Client: How does a small protein grip an exposed strand edge, where backbone groups need hydrogen bonds and greasy side chains lie among charged ones? My target is a KTSC domain-containing protein from Hyphomicrobiales.

Target: MADLLPEIEHSPLCGRVTRDDETVDVQIYRMANDDASWSLEVTDADGGSTVWTELFDTDQAAYAEFFRTLESEGIACFRQAPADAHLH

Starting minibinder: KPDILSWQFEPDIKNGLLRVFVYRIIFDEKKGEYDFEFLAEYFFDINGPSSMRPYIIRYIRKELKQQ

The two are predicted to dock like this:
Amino acid sequence: MADLLPEIEHSPLCGRVTRDDETVDVQIYRMANDDASWSLEVTDADGGSTVWTELFDTDQAAYAEFFRTLESEGIACFRQAPADAHLH
Amino acid sequence: KPDILSWQFEPDIKNGLLRVFVYRIIFDEKKGEYDFEFLAEYFFDINGPSSMRPYIIRYIRKELKQQ
């Protein structure tokens, strides 16, 4: 049990990106006690997330990876799994 | 090539839980569309301080790495 949780630092590079009438929210953040571990998360309007398992040395590197993925895969790759993907 | 996962965060208010589903994103070349392979489901106390999304992701990332 983590009794002392580190503060979360968000990059000023966080923001919304719109392409092809779809908007996603780019979240780049790190734990305050870990200088070289930026997480990259892309959230859609329904609250689901696309999360890279790797961490990045800088917030600029994280954003560059987001943009590379957007260009190569298109914004549709950030859509969420259907609600029944886990059987409800 | 990129190791990117899709995550769904579903509150279960009746039971006081936050259910988190993790999927691998797969491009189905036959359909020309993305598909999702269920990997894992995790449960957190919906009212706990470590139930904030970045902390959950940190925990689950570590758990998946150990597999």

Consultant: It has to replace the water it displaces with groups of matching shape and polarity. All structures and binding effects here come from computation, not measurement.

Client: Take the binder's Glu10→Asn, in its first strand.

Consultant: Glu10 has no lasting contact with the target, and the mutant ranks about the same. Asn only grazes target Ala83, so this position probably contributes little.

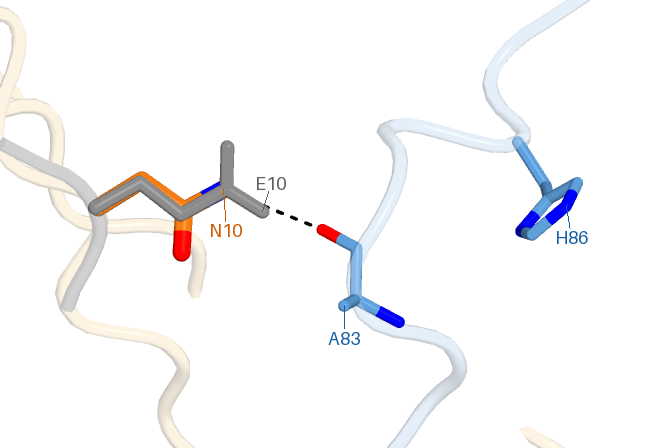
Glu10→Asn near target Ala83 and His86, with the old side chain gray, the new one orange and target residues blue. Each close-up shows one of several predicted models, with close polar atoms joined by dashes; the discussion ignores those that don't recur across predictions.

Client: And Ile25→Leu, in the second strand?

Consultant: Ile25 brushes target Thr50 and Cys77. Predicted binding is essentially unchanged. Leu still skims Cys77, apparently an even trade between similar side chains.

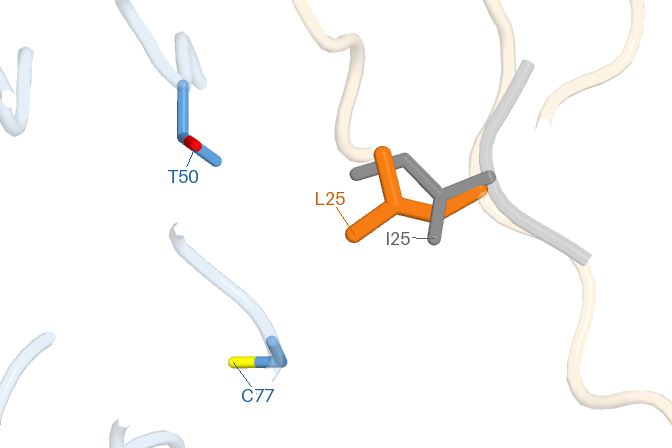
Ile25→Leu beside target Thr50 and Cys77.

Client: What about Ile57→Val, in the helix?

Consultant: Ile57 rests against target Val51. The mutant ranks level with the parent sequence. Val makes only glancing contact with target Tyr29, Ser39, Glu41 and Val51, suggesting the extra methyl group is dispensable.

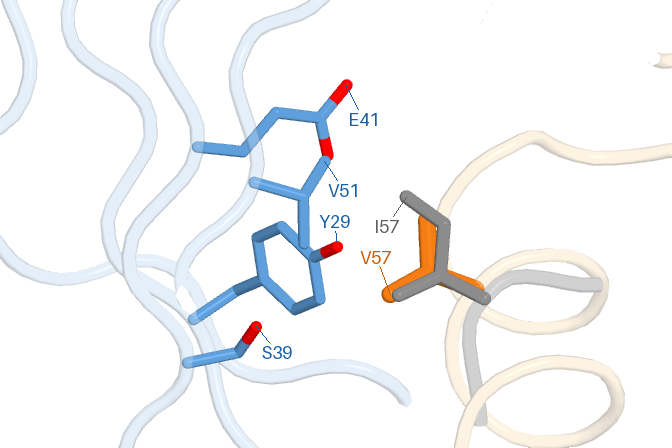
Ile57→Val among target Tyr29, Ser39, Glu41 and Val51.

Client: Gln8→Val, in the first strand?

Consultant: Gln8 lies against target Gln80 and hydrogen-bonds to it. The ranking hardly moves. Val just reaches target Ala81; perhaps the lost bond is worth little more than one to water.

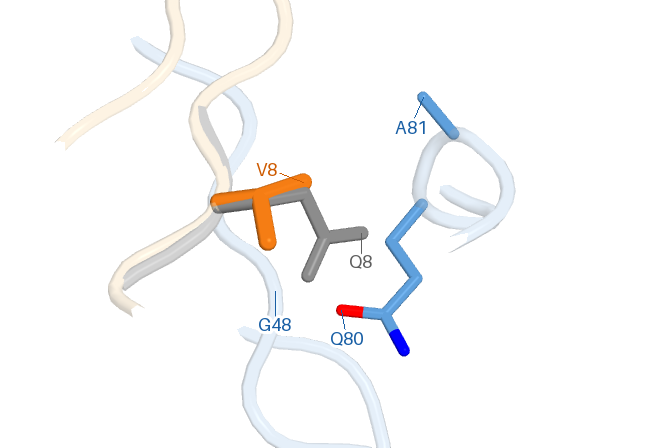
Gln8→Val near target Gly48, Gln80 and Ala81.

Client: How does Pro54→Ile fare?

Consultant: Pro54, early in the helix, nestles against target Ile8 and Tyr29. This mutant ranks far worse. It has no reliably predicted placement, so I can only infer that proline's compact ring suits the space or shapes the helix's start.

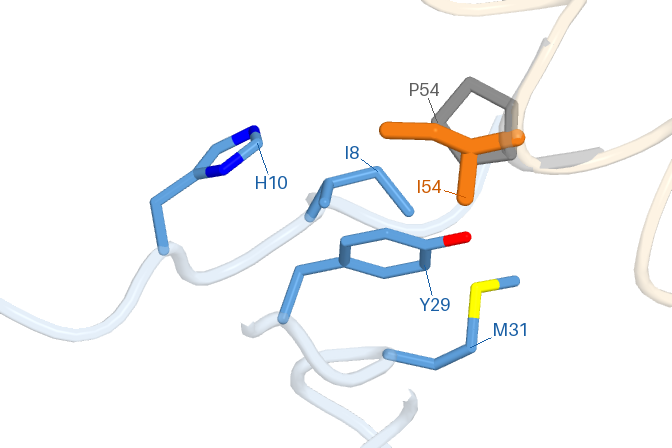
Pro54→Ile with target Ile8, His10, Tyr29 and Met31.

Client: Ser50→Leu, in the loop before the helix?

Consultant: Ser50 touches target Leu5. Predicted binding stays about the same. Leu meets that same residue, and its added nonpolar surface seems to earn nothing.

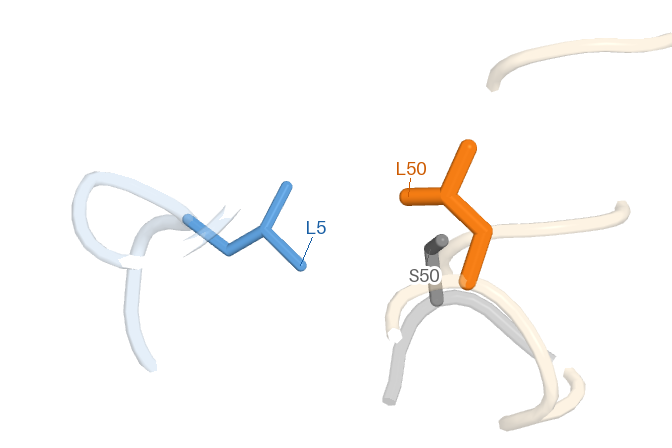
Ser50→Leu beside target Leu5.

Client: What happens with Tyr34→Asp, in the third strand?

Consultant: Tyr34 hydrogen-bonds to target Glu73 and leans on target Cys77. The mutant holds its rank. Asp keeps only faint contact with Cys77, and binder Gln8 loses its bond to target Gln80, so these interactions look optional.

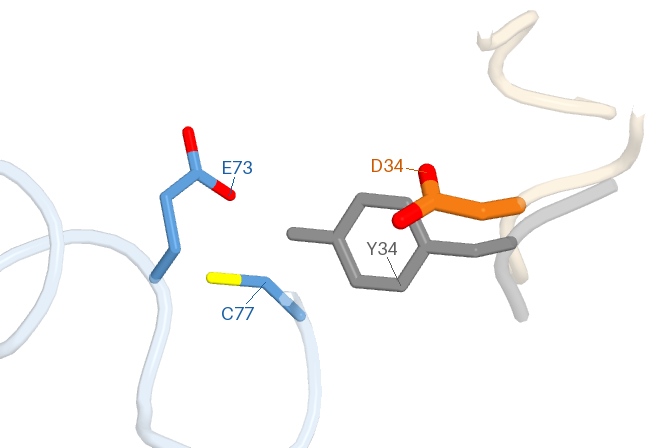
Tyr34→Asp near target Glu73 and Cys77.

Client: And Arg53→Leu, in the helix?

Consultant: Arg53 lies against target Glu41, forms a salt bridge with it, and hydrogen-bonds to target Ser49 and the Gly47 backbone. Predicted binding is weaker. The mutant's position on the target is uncertain, but Leu cannot supply those polar bonds, which is the likely cost.

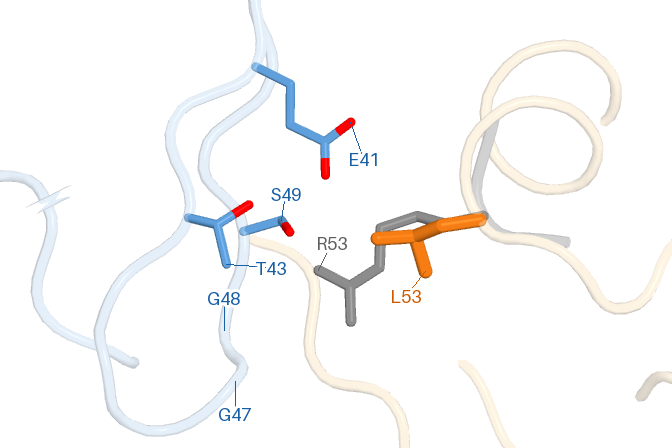
Arg53→Leu with target Glu41, Gly47 and Ser49.

Client: Back in the loop, what of Ser50→Tyr?

Consultant: The parent sequence is still the starting one, with Ser50 against target Leu5. There is no real change in rank. Tyr also contacts Leu5, so small, aliphatic and aromatic residues all appear acceptable here.

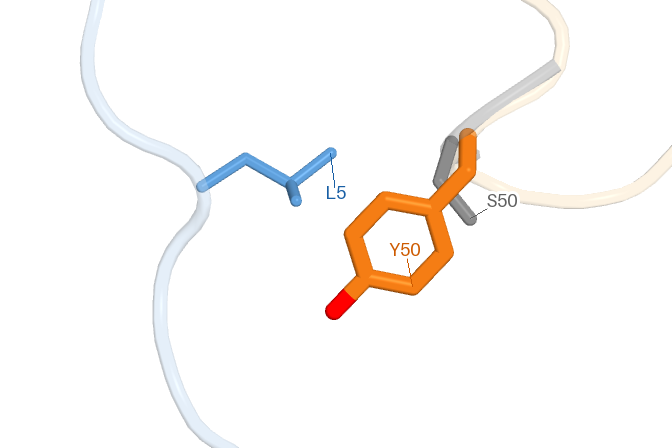
Ser50→Tyr beside target Leu5.

Client: Trp7→Phe, in the first strand?

Consultant: Trp7 pairs its backbone with target Ser49 and presses against Ser49 and Val51. The mutant ranks far better and becomes the parent sequence. Phe keeps the backbone bond and the Val51 contact, while binder Ile57 now meets target Glu41 and binder Arg53 loses its salt bridge. The smaller ring may let strand and helix settle more comfortably, though the contacts don't fully explain so large a gain.

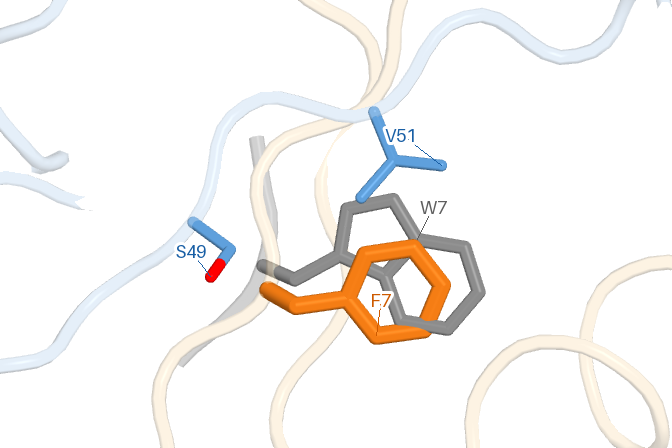
Trp7→Phe against target Ser49 and Val51.

Client: What does Phe9→Ser do, along the same strand?

Consultant: Phe9 only grazes target Gly47 and Ser49. The mutant ranks worse. Ser makes no consistent contact, and binder Phe38 parts from target His86, although binder Arg53 regains its salt bridge. The ring may support the binder's own fold.

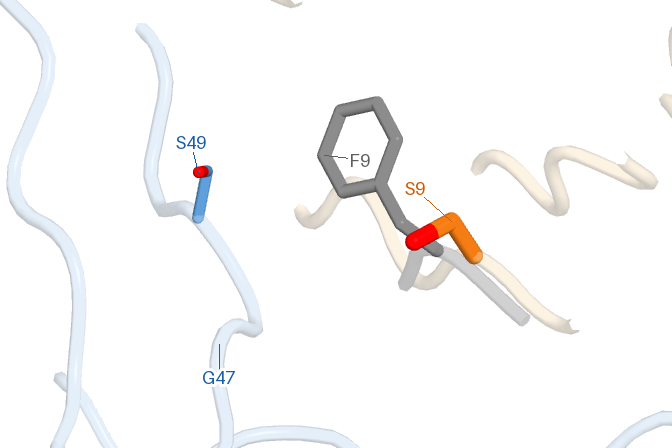
Phe9→Ser near target Gly47 and Ser49.

Client: Phe21→Leu, in the second strand?

Consultant: Phe21 sits against target His86. Predicted binding is much as before. Leu preserves that contact and binder Arg19 adds a hydrogen bond to His86, so an aromatic ring seems unnecessary.

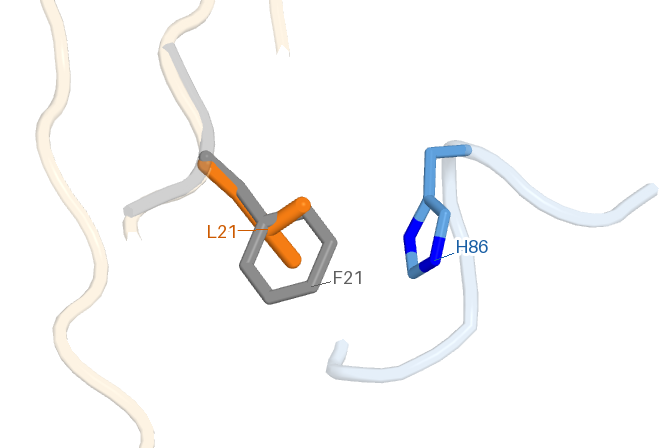
Phe21→Leu beside target His86.

Client: How about Ile13→Glu?

Consultant: Ile13 is in a loop and makes no stable target contact. The two sequences rank alike. Glu makes none either, which probably explains why its charge is tolerated.

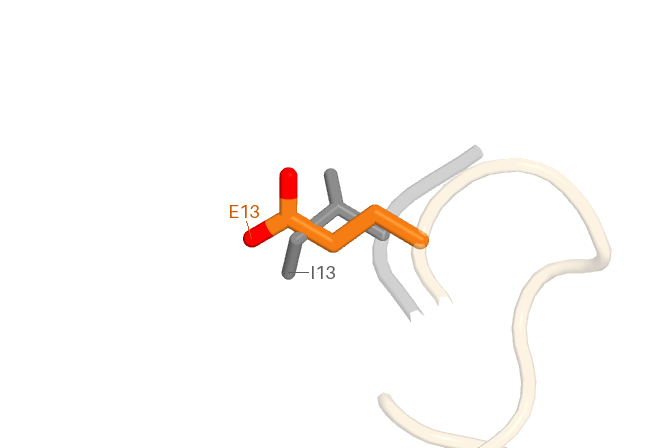
Ile13→Glu, with no target residue close enough to draw.

Client: And Ile4→Arg, at the beginning of the first strand?

Consultant: Ile4 rests on target Trp52. Predicted binding is stronger, and the mutation joins Phe7 in the parent sequence. Arg lies along target Thr50 and Trp52 and forms a salt bridge with target Glu73, while binder Glu29 no longer sits near that like charge. Its long stem plausibly supplies packing while its tip answers the acid.

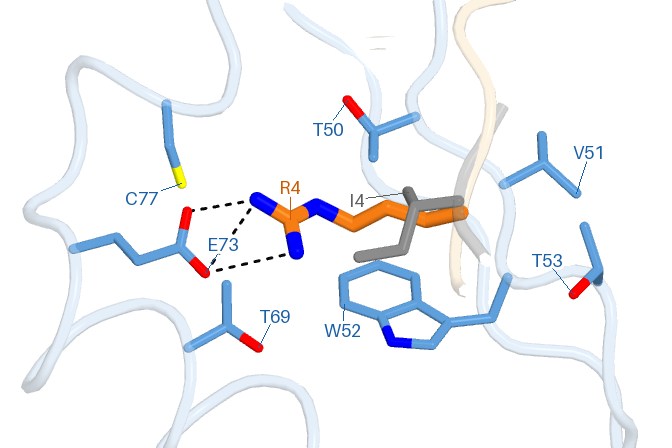
Ile4→Arg among target Thr50, Trp52 and Glu73.

Client: Arg61→Leu, in the helix?

Consultant: Arg61 hydrogen-bonds to the backbone of target Trp52 and Thr53 and touches target Leu55. The mutant ranks better, so this mutation is carried forward too. Leu packs against Thr53. Binder Arg58 gives up a salt bridge with target Asp34, instead contacting target Leu55 and bonding to target Ser39 and the Ser37 backbone. The gain may come from this division of labour, with Leu packing and Arg58 serving the polar groups.

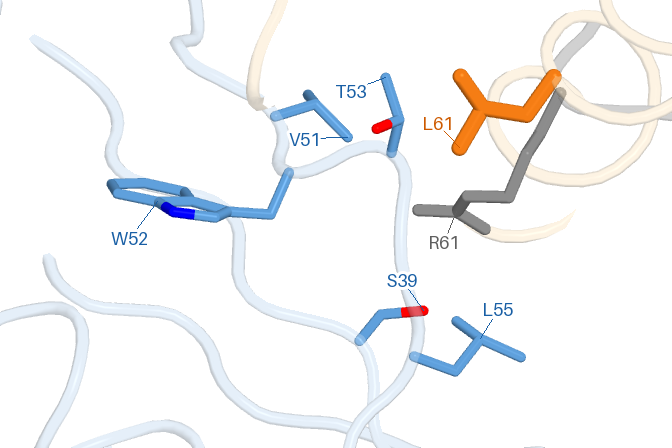
Arg61→Leu near target Ser39, Trp52, Thr53 and Leu55.

Client: What about Arg4→Phe?

Consultant: Arg4 covers target Thr50 and Trp52 and pairs with target Glu73. Here predicted binding is weaker. Phe keeps the packing but loses the salt bridge, and contacts shift around binder Pro2 and Asp3. Since Ile and Phe both trail Arg, charge is the likely advantage.

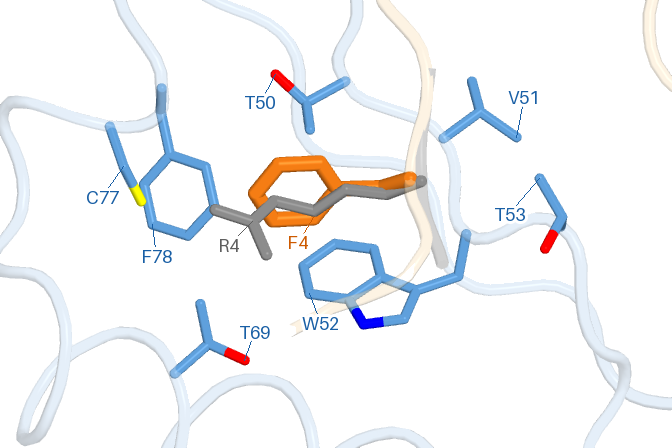
Arg4→Phe with target Thr50, Trp52 and Thr69.

Client: And Phe21→Thr?

Consultant: Phe21 still lies against target His86. The ranking is effectively unchanged. Thr scarcely reaches His86, which, together with the Leu result, suggests this contact matters little.

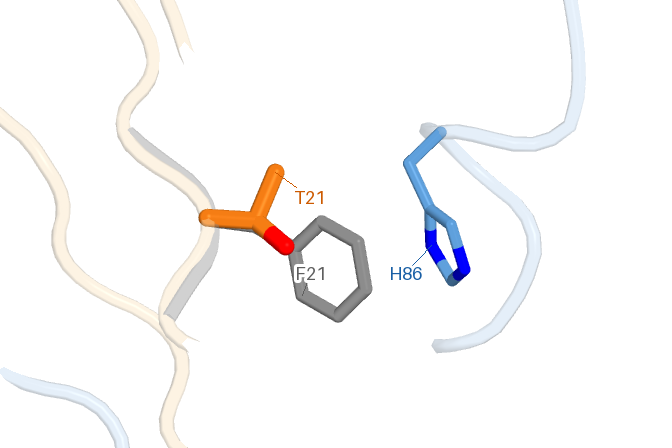
Phe21→Thr beside target His86.

Client: Which sequence ranks best overall?

Consultant: The one carrying Ile4→Arg + Trp7→Phe + Arg61→Leu. It ranks far better than the start, and its interface is predicted with confidence.

Its sequence is: KPDRLSFQFEPDIKNGLLRVFVYRIIFDEKKGEYDFEFLAEYFFDINGPSSMRPYIIRYILKELKQQ

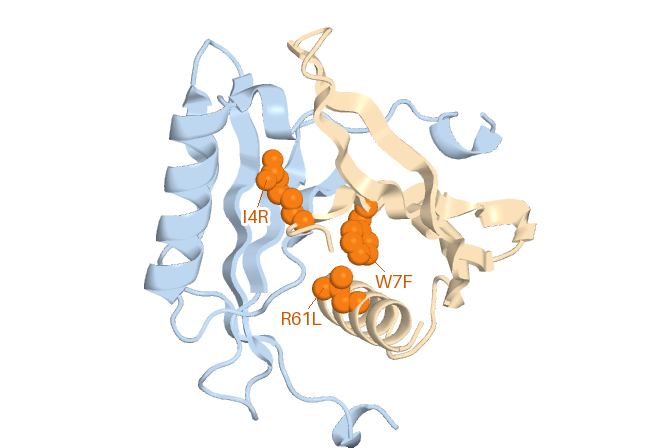
The whole final complex, with the target pale blue, the binder pale orange and the changed side chains Arg4, Phe7 and Leu61 as orange spheres.

Client: So what does this target want from a binder?

Consultant: The predictions favor a binder that pairs with the target's strand edge, through the backbones of binder Asp3, Leu5 and Phe7 to target Thr53, Val51 and Ser49. Along that stretch they prefer a long, positive side chain at position 4 to reach target Glu73, and Phe over the bulkier Trp at 7.

On the binder's helix, they favor Arg53 facing target Glu41, Gly47 and Ser49, compact Pro54 against target Ile8 and Tyr29, and nonpolar Leu61 on target Thr53. Binder Tyr55 and Arg58 also line the modelled interface, though no mutant tests them.

The changes to avoid in the binder are Ile at 54 above all, then Leu at 53, Ser for Phe at 9, and the nonpolar Ile or Phe at 4. Positions 8, 10, 13, 21, 25, 34, 50 and 57 accept the substitutions tried, one at a time, with little change in predicted binding.